Scientist: The target is an alpha/beta fold hydrolase from Nocardia: MRKIAVAGGSLPIHLHEGGSEVPMLVFLHYWGGSHRTFDPLADHLEYPGRMVTYDHRGWGESRTLPGPYDINQLAADAQCLLTELAPERFVLIGHSMGGKVAQLLAARRLPGLEGVVLIAPAPARPAVTAEGQRQLVHAYDDAAAVAGSLDQVLLHRPLPDALRERVIQDSLAGSVAAHEAWALDSIARDLTAIVPRIEVPVLVLAGEHDRVDPPQVLTEHLRPYIPTATLRIIPDTGHLSPLENPQALAAHIGRFVEAMSPLPR

The starting nanobody, numbered sequentially along its chain: EVQLVESGGGLVQPGGSLRLSCVGSGRISSMDSLGWYRQAPGQEPEFLARISKSGKIGYADSVKGRFTISRDLAKSTVYLQMDYLKPEDTAVYYCNAERRSLREEAWGQGTQVTVSS

All structures and binding outcomes here are computed rather than measured.

Does K to G at position 56 make a better or a worse predicted binder?

Colleague: A far worse one. This CDR2 lysine hydrogen-bonds to the backbone of target L45 and rests against E46. With glycine, no reliable binding arrangement emerges, perhaps because it removes the side chain and loosens the loop.

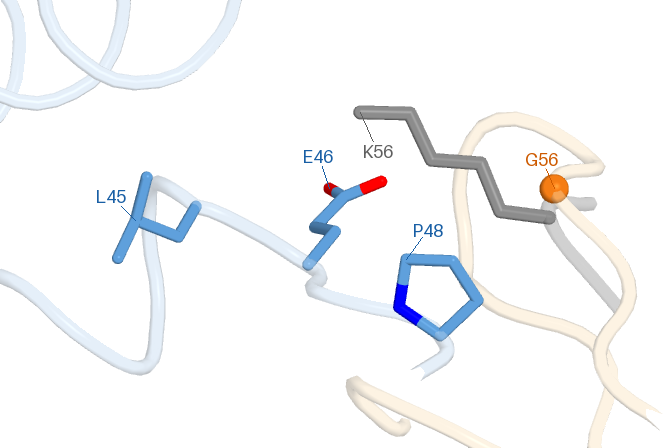
K to G at position 56 near target L45, E46 and P48, with the old side chain gray, the new orange and the target blue. Here and below, any dashes link polar atoms that lie close in one sampled model; only those that persist from model to model count as bonds in the text.

Scientist: Might D to N at position 32, I to T at 57 and R to S at 103 together weaken binding?

Colleague: No, predicted binding is similar, so the starting design stays. In CDR1, N32 lies against target D43 without the former charge clash. In CDR3, S103 trades a salt bridge with target D39 for a hydrogen bond to R166. Binder K56 also loses contacts, so gains and losses may cancel.

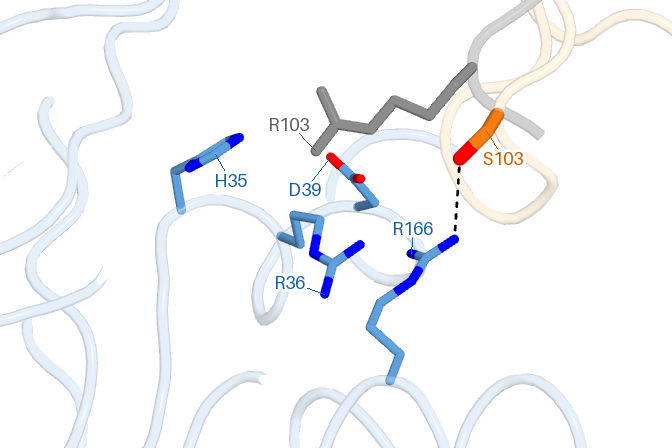
R to S at position 103, with target H35, R36, D39 and R166.

Scientist: Do I to V at position 57 and Y to F at 59 bring stronger binding?

Colleague: No, it is predicted to weaken. Before and after, these CDR2 positions only graze the target, 57 at P48 and 59 at G19 and S20. The contacts don't explain the decline.

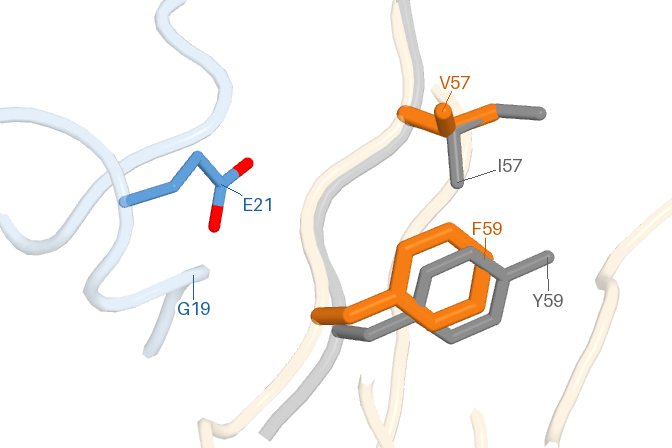
I to V at position 57 and Y to F at 59, with target G19 and E21.

Scientist: Is binding better after G to E at position 58 and R to Q at 103?

Colleague: It is predicted to be far worse, with no dependable placement on the target. Binder G58 sits by target G19 and P48, where glutamate may not fit, and glutamine cannot keep the salt bridge to target D39. Either could matter.

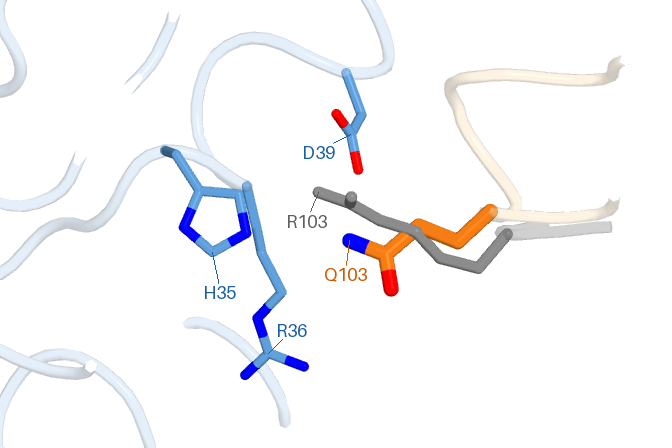
R to Q at position 103, laid onto the earlier pose, with target H35, R36 and D39.

Scientist: How would you assess R to H at position 99?

Colleague: A better predicted binder, and it becomes the current lead. Neither residue makes lasting contact, but neighboring R100 gains a hydrogen bond to the backbone of target D39 and a salt bridge with D43. Histidine may act indirectly, by repositioning CDR3.

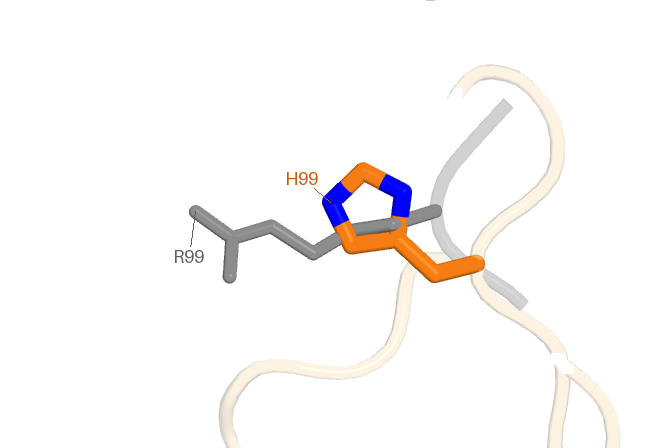
R to H at position 99, with no target residue close enough to draw.

Scientist: Might K to S at position 53, K to R at 56 and H to R at 99 bind more poorly?

Colleague: Yes, much poorer binding is expected. Binder S53 gains a hydrogen bond to target E46, but S52 loses its own. R56 leaves target L45 and E46 for P48 and a salt bridge with E258. The variant also undoes the helpful histidine, so the blame cannot be assigned.

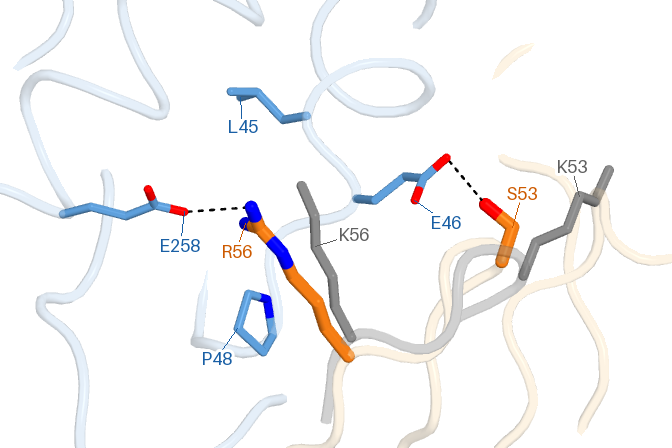
K to S at position 53 and K to R at 56, with target L45, E46, P48 and E258.

Scientist: Do D to N at position 32, Y to Q at 59 and R to F at 100 strengthen binding?

Colleague: Yes, stronger binding is predicted, and all three enter the current lead. Binder F100 gives up salt bridges to target D39 and D43 but nestles against H16, A42, D43 and M51, a patch that plausibly suits a ring. N32 removes the repulsion with target D43, while Q59 loses a backbone hydrogen bond to target S20. No replacement earns the credit alone.

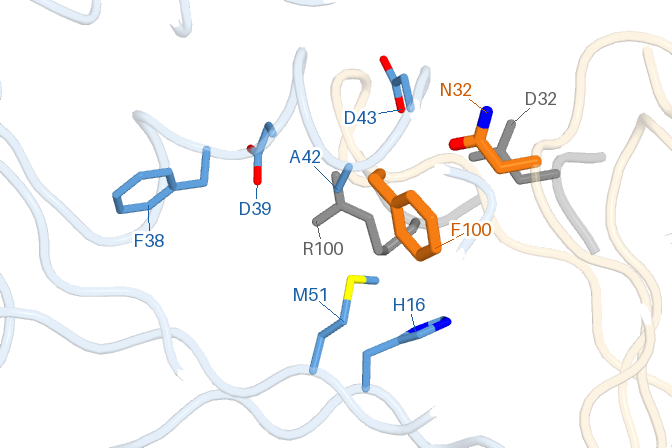
R to F at position 100 and D to N at 32, with target H16, D39, A42, D43 and M51.

Scientist: Is binding better after S to R at position 33 and S to T at 52, or not?

Colleague: Better, the predictions say, and both join the current lead. Binder S33 had no steady contact, whereas arginine reaches the backbone of target E17, Y47 and G49, donating hydrogen bonds. T52 keeps the hydrogen bond to target E46 and, with its extra methyl, also touches Y47 and P48.

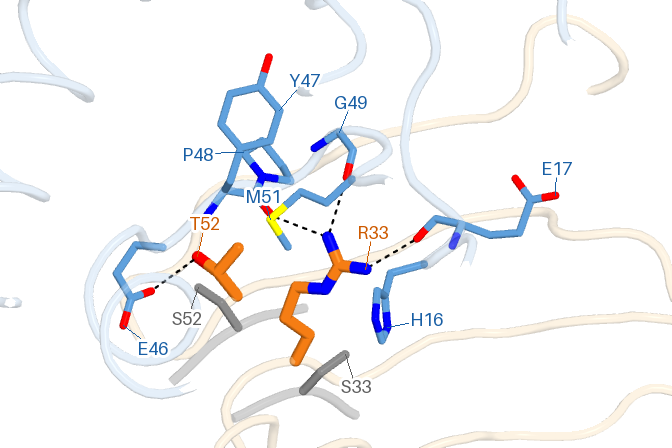
S to R at position 33 and S to T at 52, with target E17, E46, Y47, P48 and G49.

Scientist: Is the binder better or worse with T to N at position 52, S to T at 54 and S to A at 101?

Colleague: Far worse, by prediction. Binder N52 bonds to the backbone of target E46 but loses Y47 and P48. T54 stops hydrogen-bonding to E46, and A101 to target D43. Disturbing CDR2 and CDR3 together may be too much.

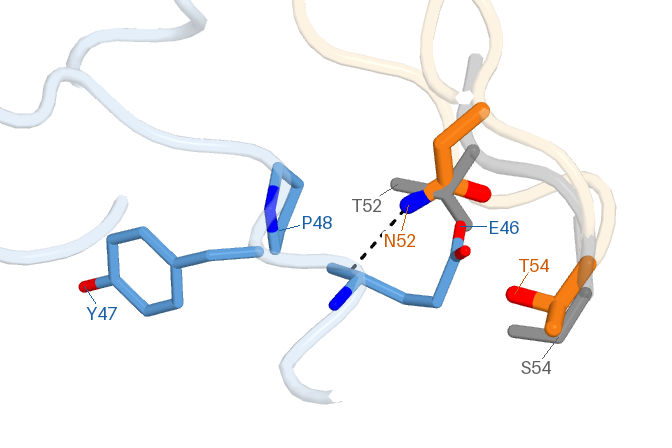
T to N at position 52 and S to T at 54, with target E46, Y47 and P48.

Scientist: Might N to H at position 32 and G to Q at 58 weaken binding?

Colleague: Yes, a large drop is expected. Binder H32 still touches target D43. Q58 now presses against target P48, while binder T52 loses P48 and R33 loses its bonds to target Y47 and G49. A side chain at 58 may push that loop away.

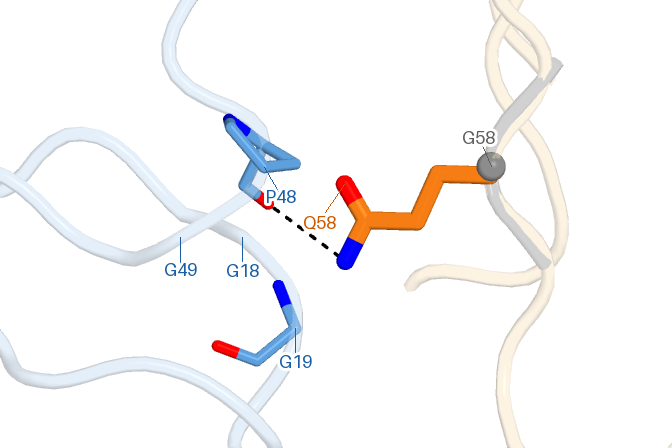
G to Q at position 58, the old binder laid onto the new pose, with target G18, G19, P48 and G49.

Scientist: Do K to R at position 56, I to G at 57 and S to A at 101 improve on the current lead?

Colleague: No, modelled binding weakens. Binder R56 bonds to the backbone of target E46 but lacks the salt bridge that lysine makes with E258 in the current lead. G57 still just brushes target P48, and A101 keeps only its backbone bond to target D43. Their effects can't be separated.

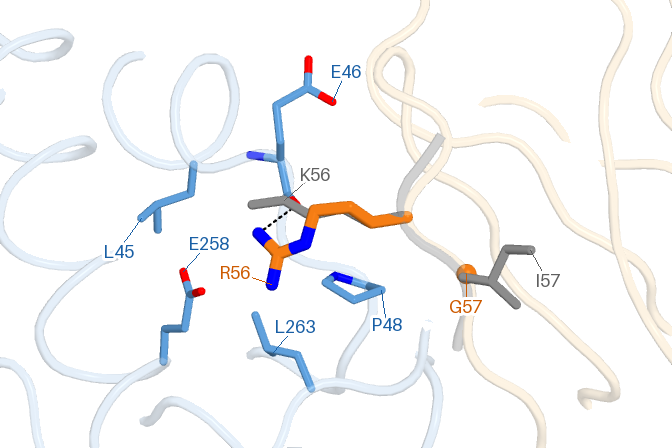
K to R at position 56 and I to G at 57, with target E46, P48 and E258.

Scientist: Is binding better after R to W at position 33?

Colleague: No, it is predicted to be worse. Tryptophan contacts target H16 and M51 and keeps the bond to Y47, but loses those to E17 and G49. Bulk apparently cannot replace arginine's spread of hydrogen-bond donors.

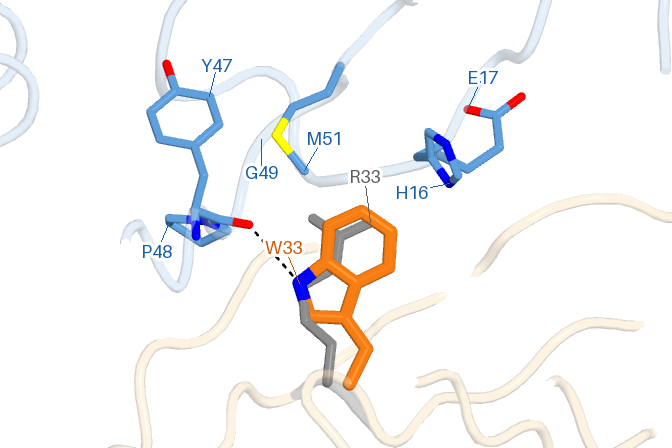
R to W at position 33, with target H16, E17, Y47, G49 and M51.

Scientist: Does S to Y at position 54 make a better or a worse binder?

Colleague: Neither; predicted binding stays comparable, and the current lead stands. Tyrosine still lies against target E46 and bonds to it through the binder's backbone, so serine's side-chain bond seems dispensable.

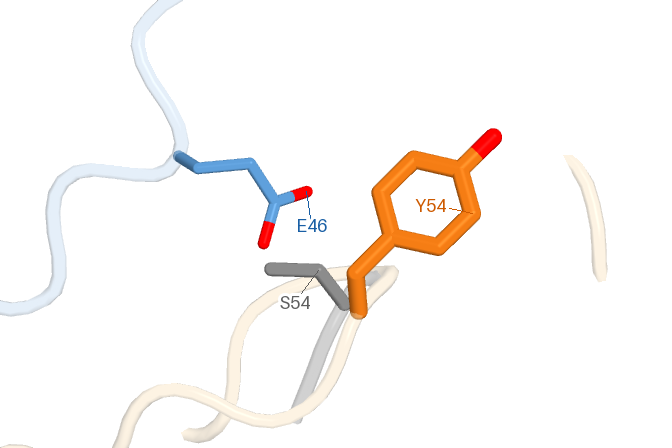
S to Y at position 54, with target E46.

Scientist: Might R to S at position 33 bind more poorly?

Colleague: Yes, poorer binding is expected. Serine is too short to reach the backbone of target E17, Y47 and G49. This isolated reversal suggests that arginine contributed to the gain when it arrived with T52.

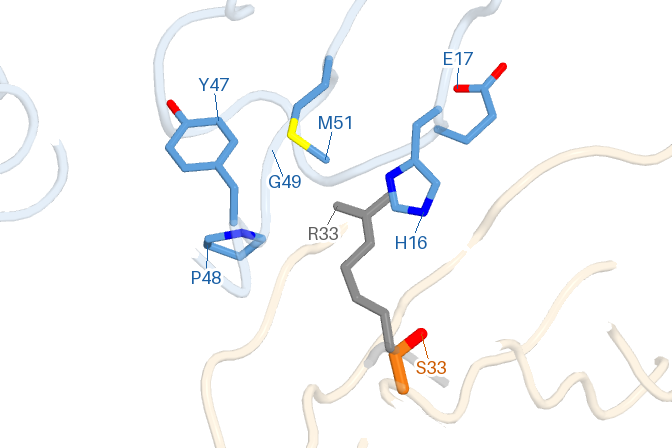
R to S at position 33, with target E17, Y47 and G49.

Scientist: Does T to V at position 52 bring stronger binding?

Colleague: No, computed binding roughly matches the current lead, which stays. Valine loses the hydrogen bond to target E46 and contact with Y47, yet still fits against E46 and P48. The branched shape may matter more than the hydroxyl.

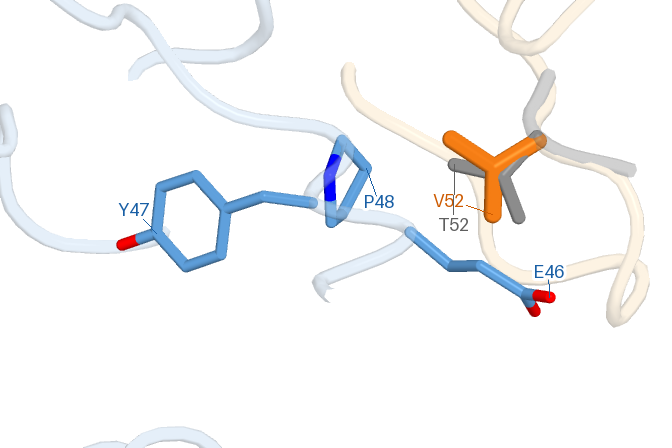
T to V at position 52, with target E46, Y47 and P48.

Scientist: Is binding better after K to Y at position 53 and R to W at 103?

Colleague: No, the prediction is far worse. Binder Y53 loses the backbone bond to target E46. W103 touches target R36 and R166, but drops the bond to H35 and swaps the D39 salt bridge for a hydrogen bond. Losing positive charges near acidic residues may hurt, though serine at 103 was tolerated alongside other replacements.

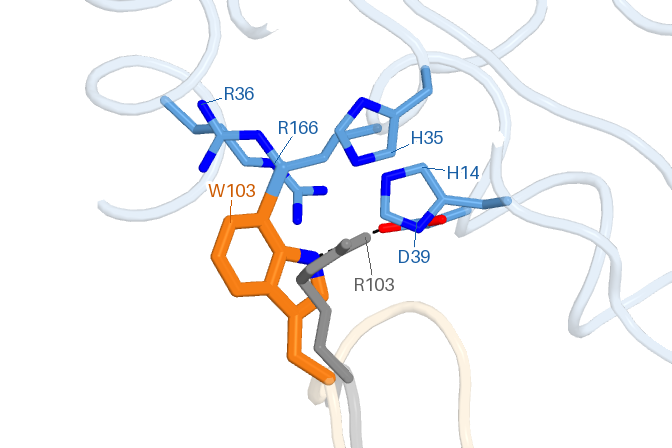
R to W at position 103, with target H35, R36, D39 and R166.

Scientist: How would you assess F to I at position 100?

Colleague: A worse predicted binder. Isoleucine keeps target H16 and A42 but loses D39, D43 and M51. Being hydrophobic seems insufficient without the ring's breadth.

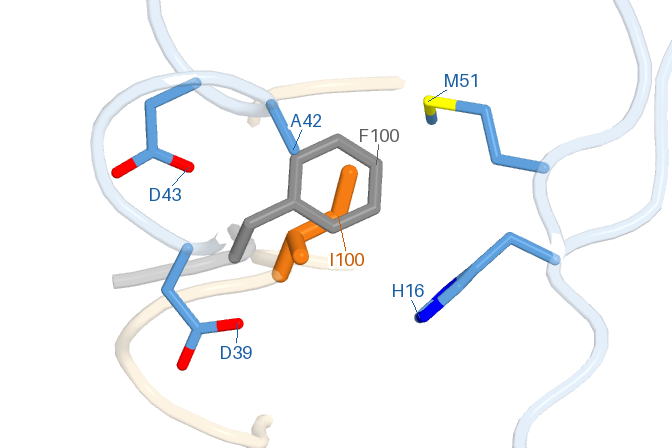
F to I at position 100, with target H16, D39, A42, D43 and M51.

Scientist: Which design is best overall, and what does this target want?

Colleague: The one carrying N32, R33, T52, Q59, H99 and F100, predicted to bind far better than the start, with a confidently modelled interface: EVQLVESGGGLVQPGGSLRLSCVGSGRISSMNRLGWYRQAPGQEPEFLARITKSGKIGQADSVKGRFTISRDLAKSTVYLQMDYLKPEDTAVYYCNAEHFSLREEAWGQGTQVTVSS

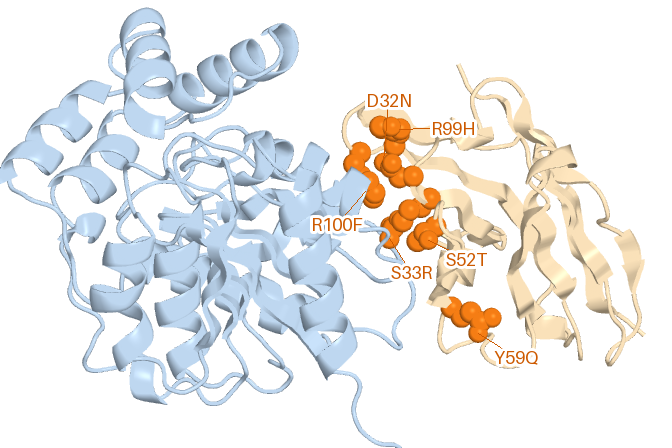
The final complex, target pale blue and binder pale orange, with changed side chains as orange spheres.

The predictions favor arginine at binder position 33 for the backbone of target E17, Y47 and G49, and a broad aromatic ring at 100 against target H16, A42 and M51. In CDR2, they favor a small branched residue at 52 against target E46 and P48, and lysine at 56 near target E258, while 54 accepts serine or tyrosine. Histidine at 99 seems to help indirectly. Framework Y37, F47, D61 and K64, never varied, line target E17 to E21.

With less certainty, since these changed only in combinations, they favor neutral N32 and hydrogen-bonding S101 beside target D43, and R103 by target D39. They argue against glycine at 56, serine or tryptophan at 33, isoleucine at 100 and, tentatively, a long side chain at 58.